A phenylalanine juts from a helix of this acetyltransferase from a Hyphomicrobiales bacterium, flanked by leucines and a valine. Beside that greasy patch lie a strand open to backbone pairing and, farther along, a lysine-bearing strand that runs into a loop. The starting design, a 79-residue minibinder, reached across all three.

Target sequence: MGAPFAGQGYMREVLPVLFPFLFGELALHRIEAACLPGNHASIRLLEGAGFRHEGLARGYLKIDGCWQDHLLFARLDGS

Starting binder sequence: MKKRYIIEIFLYIGGGFPLLRFEVEEEEEEVERIVEELEEKVLEKYGIPVYVVSEPEGSGIDISEYVKEAKKKFREALQ

Modelled complex:
Amino acid sequence: MGAPFAGQGYMREVLPVLFPFLFGELALHRIEAACLPGNHASIRLLEGAGFRHEGLARGYLKIDGCWQDHLLFARLDGS
Amino acid sequence: MKKRYIIEIFLYIGGGFPLLRFEVEEEEEEVERIVEELEEKVLEKYGIPVYVVSEPEGSGIDISEYVKEAKKKFREALQ
């Protein structure tokens, strides 16, 4: 391993590795995801992995002293 | 004793960190195992970490320190 990481390439492969554990072994029915609204790479990654946009959460999480809006997504088991 | 925990997975995408989030109701030892398993599955397959944290329900609204630790972890992995 040694390839540089840019954009979404490597992370597209990470999510399929996690889903069997999350939906299978842990038997979850729903996983939420969140990202900053200007993070277009994250939006594309999440939608490509089967997450659906569900809304905007205003002041959702505090980062470095500032409450940040987040776009919210979710994926269901078998979606 | 089982309690409700929030588990968050920080994904690195081009300098940004979308997060996955879900809840489990489990004993603390099992929550620790879940966190370790998630990190190991990605590290073993790709040689690069994701950052996973767990918190009791009702905490974790300020993620500043988690974001800082995630950035540090990914910078070290990319050297």

All structures and binding effects here are computed estimates that await experimental confirmation. Each variant was built on the best design so far, called the reference, and compared with it.

The first substitution was F22Y, on the binder's second strand, where the phenylalanine nestled against target L22, L26 and L28. There was reason to expect much weaker binding as a result. The tyrosine met the same leucines, which suggests that its hydroxyl was costly to bury among side chains unable to hydrogen-bond with it.

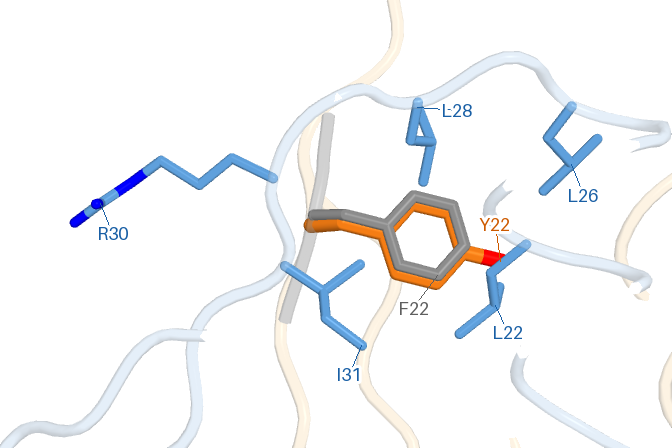
F22Y, with the old side chain in gray, the new one in orange and target residues including L22, L26 and L28 in blue. Dashes in these pictures mark polar contacts in a single prediction; the text goes by what most predictions agree on, which may be fewer bonds.

Next came Y12F/P18F/S64T. Binder Y12 had grazed target M11, P18 had rested on target S42, and S64 had hydrogen-bonded to the backbone of target D64. Carrying these substitutions, the binder was predicted to attach more firmly, and it became the reference. F18 reached beyond target S42 to L45 and L46, T64 kept the hydrogen bond while adding packing, and F12 still only grazed the target. Covering the leucines with a ring is a plausible source of the gain, though it was not tested alone.

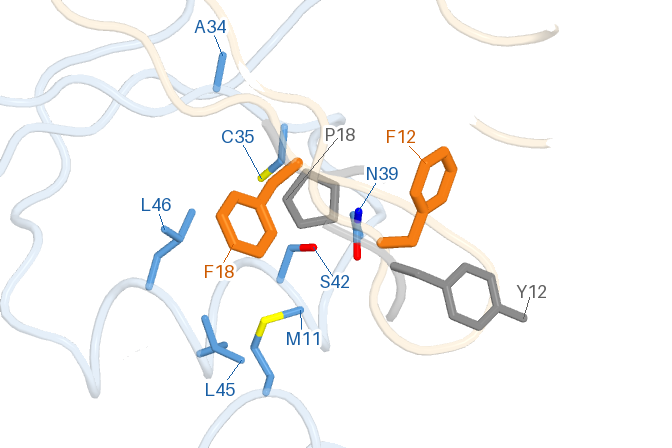
P18F and Y12F near target M11, S42, L45 and L46.

I61G removed a side chain from a binder loop whose backbone hydrogen-bonded to that of target K62. With it included, the binder was expected to outbind the reference, so it was kept. The backbone bond survived, although neighboring contacts with target Y60 were lost. Glycine may let the loop pair with less strain.

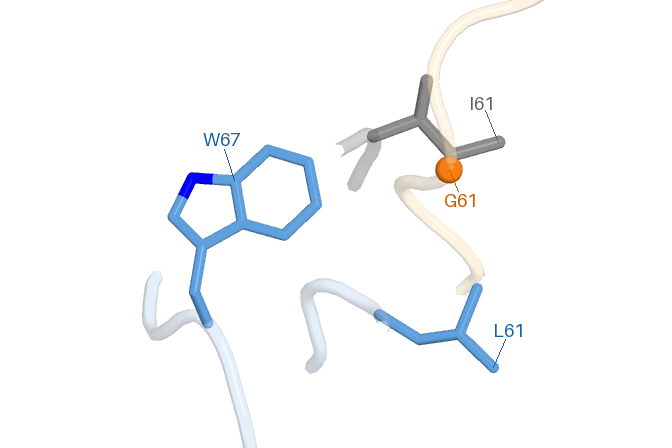
I61G beside target L61 and W67.

F17Y/L19H/E37D/L38R altered two regions. Binder F17 and L19 had made backbone hydrogen bonds to target N39 and A34, while E37 and L38 leaned on target F21. The prediction was for much weaker binding. Y17 gained a hydrogen bond to target H70 and R38 a salt bridge to target E25, but H19 stopped packing against A34 and D37 lost touch with F21. The new polar bonds perhaps failed to repay the disturbed packing.

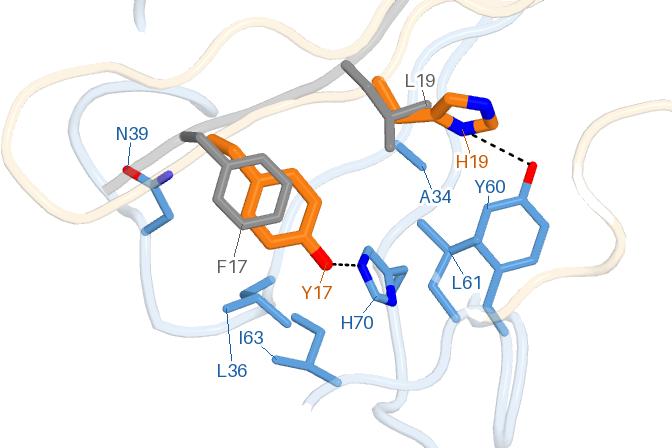
F17Y and L19H among target A34, L36, N39, Y60, I63 and H70.

I9L/L11S/G61I/T64S reversed two earlier substitutions near target K62 and D64, and changed binder I9, which brushed target L18, and L11, which lay against target M11. This binder was computed to hold on far less firmly. S11 still reached the methionine, and S64 kept only its hydrogen bond. Less hydrophobic cover and the loss of the helpful glycine probably both mattered.

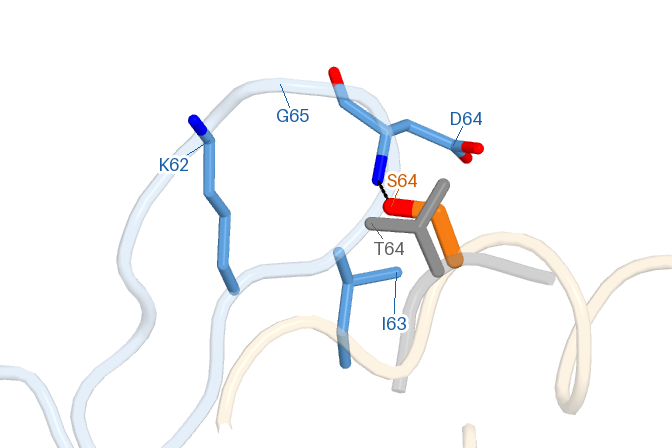
T64S next to target K62, I63, D64 and G65.

L78V shortened a residue near the binder's end that only skimmed target F5. The variant was predicted to track the reference closely and was not kept. Valine made no lasting target contact, suggesting that this edge contributed little.

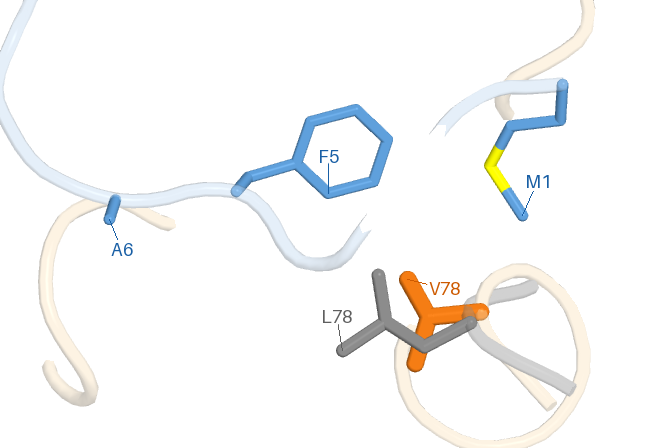
L78V with target M1, F5 and A6.

In F12Y/D62V, the binder's phenylalanine had lightly touched target Y10 and M11, and its aspartate had sat against target K62. There was reason to expect the pair to weaken binding greatly. Neither new residue held a steady contact, and binder I13 slipped off target Q8, A41 and S42. Removing a negative charge beside a lysine may explain part of the loss.

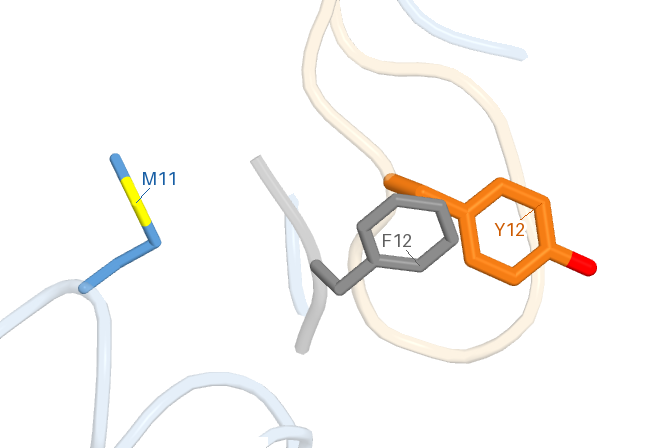
F12Y near target M11.

E8F/F74H involved binder E8, which had no stable target contact, and F74, which just brushed target Y10. Carrying both, the binder was modelled as attaching more firmly, and it became the reference. Neither new side chain engaged the target, so the contacts do not explain the gain.

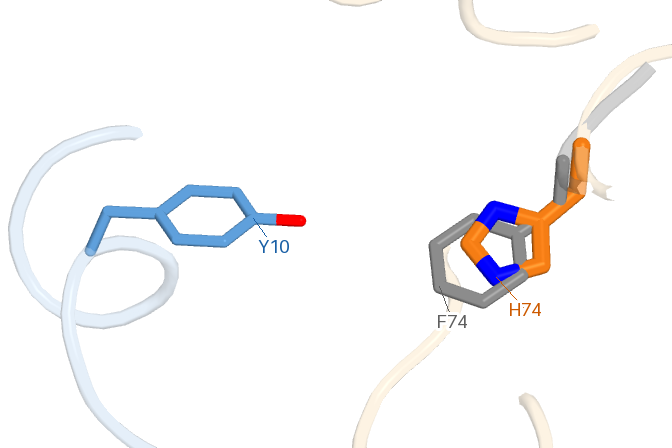
F74H near target Y10.

L19Y/R21M/Y46L/D62T followed. Binder L19 had lain on target A34, R21 had formed a salt bridge with target E32, and D62 had touched target K62. Binder Y46 had covered target E13, V14 and V17, hydrogen-bonding to the E13 backbone. The variant was expected to fall far short of the reference. The salt bridge vanished, L46 shifted toward target Y10 and M11, and the binder loop lost its backbone bonds to K62. Any of these could have contributed.

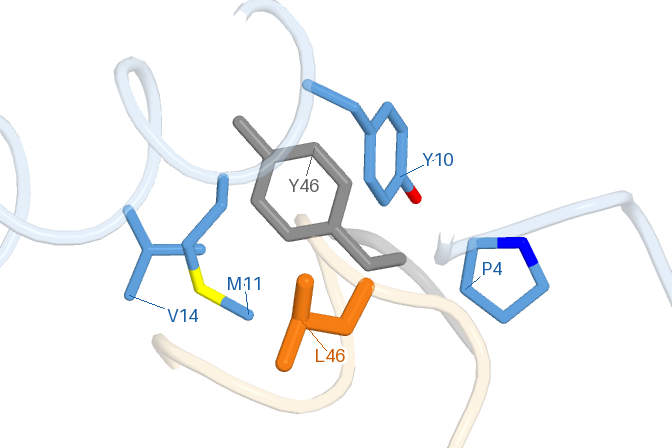
Y46L with target Y10, M11 and V14, the old binder overlaid on the new pose.

I34T changed a residue of the binder's first helix that rested on target L26. Predicted binding was neither stronger nor weaker, and the reference stayed. Threonine kept the contact, presumably because its branched shape and methyl group were enough there.

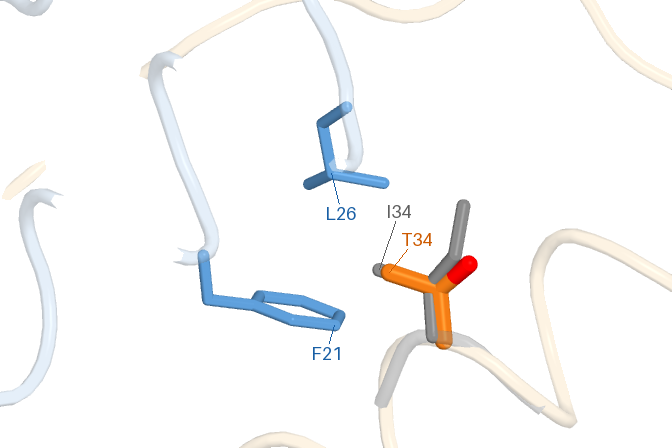
I34T beside target F21 and L26.

L11S/I13S/G61I/Y66I replaced binder L11, on target M11, and I13, set among target Q8, A41, S42 and L45, along with the loop glycine and a tyrosine without steady contacts. The binder was predicted to attach much less firmly. S11 hardly reached the methionine and S13 lost its contacts. Serine is probably too small and polar for this surface, though the other substitutions may share the blame.

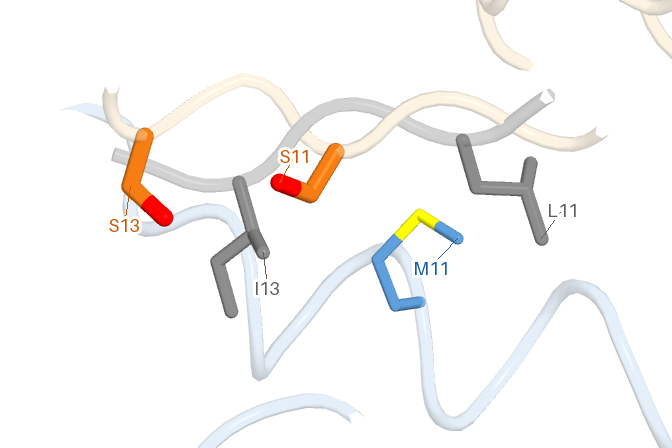
I13S and L11S with target M11, the old binder overlaid on the new pose.

I13M/R21D/D62K/I63R varied that same binder I13, the partners of target E32 and K62, and binder I63, which lay against target L61 and I63. With these included, the binder was expected to underperform the reference. M13 retained some packing, but D21 put a negative charge beside target E32, the new lysine found no partner, and R63 lost the backbone bond to target K62. Charge repulsion is a likely contributor.

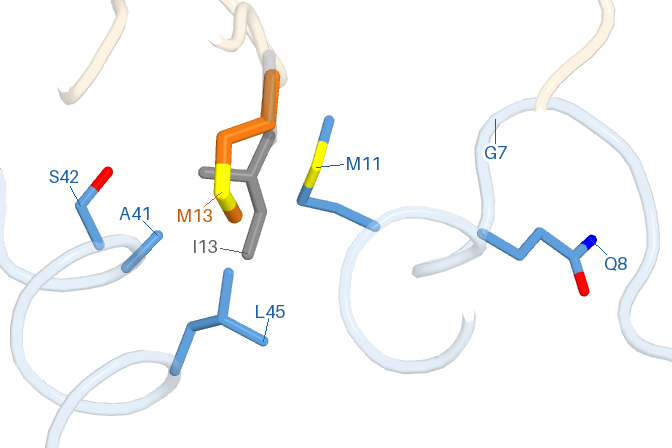
I13M among target Q8, M11, A41, S42 and L45.

In Y46L/I48G/S54P, binder Y46 had spanned target E13, V14 and V17, I48 had touched target Y10, and S54 had no regular partner. There was reason to expect weaker binding. L46 again moved toward target Y10 and M11, while G48 and P54 made no steady contact. Lost packing at position 48 could be responsible, as could a proline disrupting the binder's third strand.

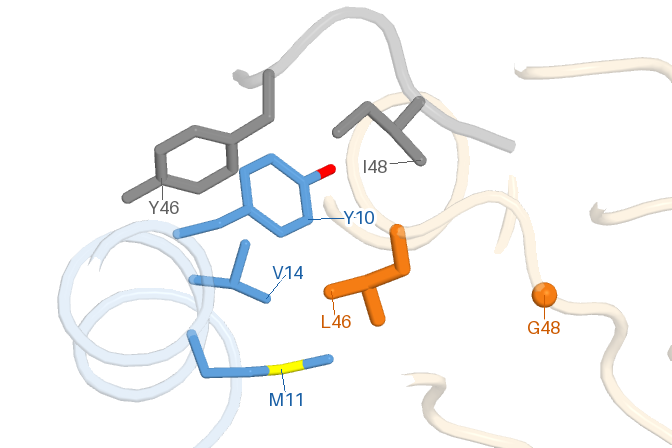
Y46L and I48G with target Y10, M11 and V14, the old binder superimposed on the new pose.

D62S changed only the binder aspartate that lay against target K62. With serine there, the computed hold on the target was less firm. That contact disappeared, as did the backbone bonds from binder G61 and I63 to the lysine. The aspartate may keep the loop in register, helped by attraction between opposite charges.

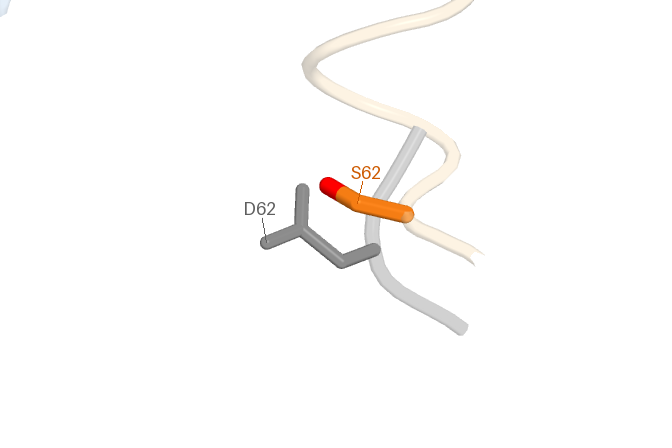
D62S, with the old binder overlaid on the new pose and no target residue near enough to draw.

L38I/K45E/K71R altered binder L38, on target F21, K45, on target V17, and the unengaged K71. The variant was expected to match the reference closely and was set aside. Both packing contacts persisted. R71 formed a salt bridge with target D64 while E45 came near the like-charged target E13, effects that may have cancelled.

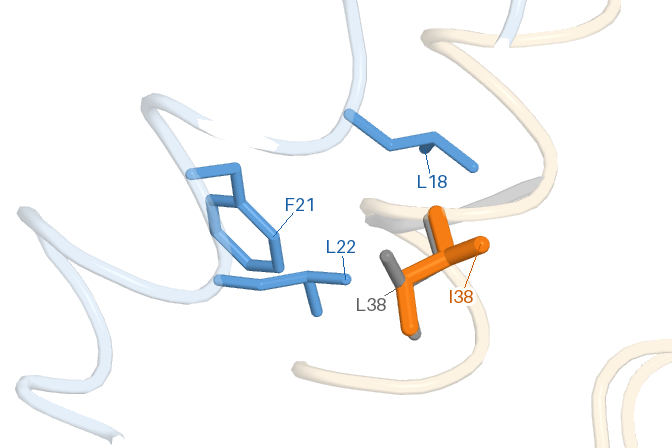
L38I facing target L18, F21 and L22.

I13V/K41L/Y46L/P49V revisited binder I13, near target A41 and L45, and Y46, on target E13, V14 and V17. It also changed K41, which leaned on target F21, and P49, which had no steady contact. The prediction was for stronger binding, and this became the reference. V13 kept most of the isoleucine's contacts, L41 covered target V17 as well as F21, and V49 remained unengaged. This time L46 stayed on the tyrosine's patch, without the hydrogen bond. A more continuous hydrophobic helix face may have helped, but no single substitution can be credited, and Y46L had also appeared in two losing variants.

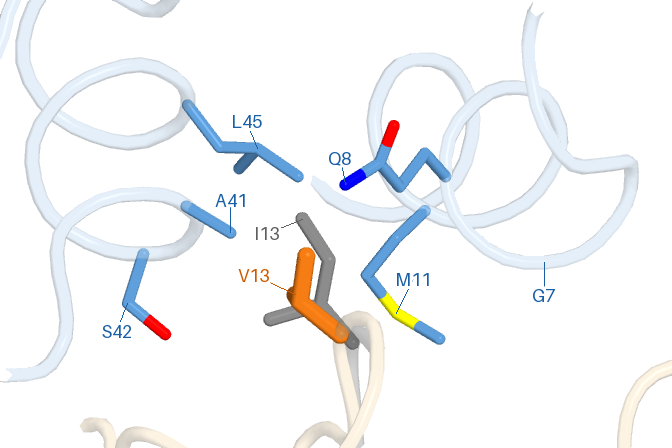
I13V among target Q8, M11, A41, S42 and L45.

In L20I/R21Y/D62Q, binder L20 had been tucked against target L15, I31, A33 and F51, while R21 and D62 met target E32 and K62. This binder was predicted to attach less firmly. I20 lost target A33, Y21 traded the salt bridge for packing and a hydrogen bond to target Y60, and Q62 let go of the lysine. Given the D62S result, losing the aspartate may have been enough.

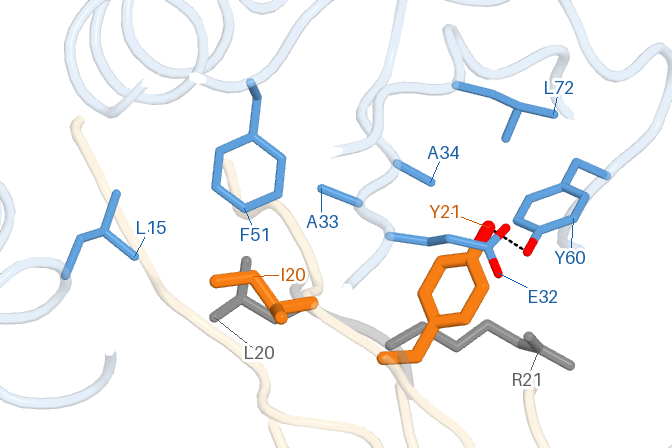
L20I and R21Y with target L15, E32, A33, F51 and Y60.

F18Y/L38W/I63Y enlarged three binder residues: F18, against target L15, S42, L45 and L46; L38, on target F21; and I63, on target L61 and I63. The variant was expected to trail the reference by a wide margin. Y18 hydrogen-bonded to target S42 but left the leucines, and Y63 lost its backbone bond to target K62, although W38 added target L22. As at binder position 22, a hydroxyl may have been a poor match for a leucine-lined site.

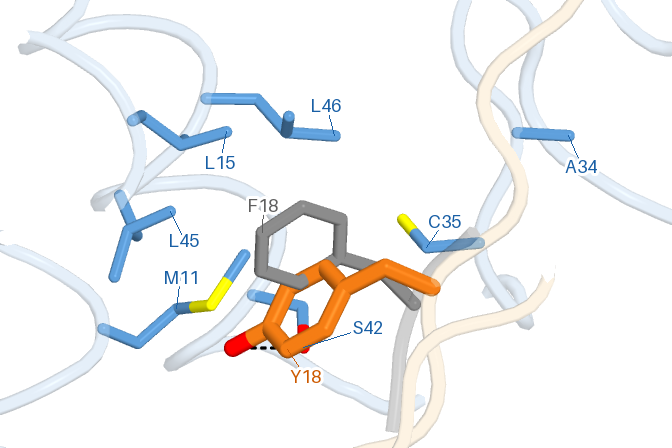
F18Y among target M11, L15, S42, L45 and L46.

The best design overall was therefore the one produced by I13V/K41L/Y46L/P49V, which also carried Y12F/P18F/S64T, I61G and E8F/F74H. It was predicted to bind far better than the starting design, with a confidently modelled interface.

Final binder sequence: MKKRYIIFIFLFVGGGFFLLRFEVEEEEEEVERIVEELEELVLEKLGIVVYVVSEPEGSGGDITEYVKEAKKKHREALQ

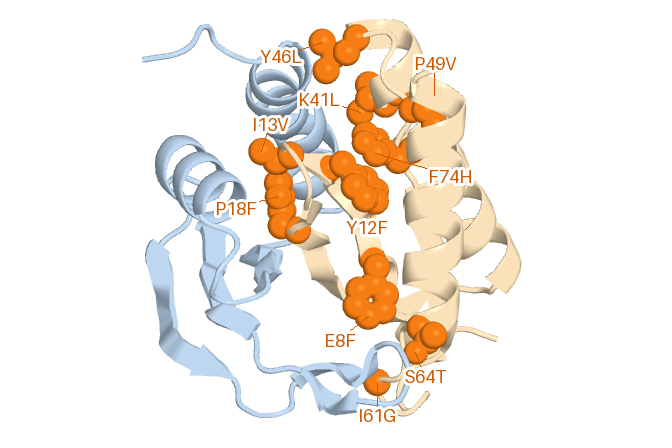
The final complex, with the target in pale blue, the binder in pale orange and side chains that differ from the start as orange spheres.

For this target, the predictions favored a binder strand that pairs with the backbone of target E32 and A34 and presents hydrophobic side chains: phenylalanine at binder positions 18 and 22 and leucine at 20, with arginine at 21 to meet E32. They also favored aliphatic residues at binder positions 11 and 13, and a nonpolar helix face at 38, 41, 42 and 46 over the target helix bearing V14, V17 and F21. In and just after the binder loop, the preferred run was G61, D62, I63 and T64, lying along target L61 to D64.

The clearest things to avoid, each tested alone, were tyrosine at binder position 22, isoleucine at 61 and serine at 62, and every other replacement of D62 also came in a variant predicted to bind more weakly. Combined variants argued more tentatively against serine at 11 or 13, tyrosine at 18, and giving up binder R21 or I63. New hydrogen bonds and salt bridges did not rescue predicted binding when they came at the expense of this packing and backbone pairing.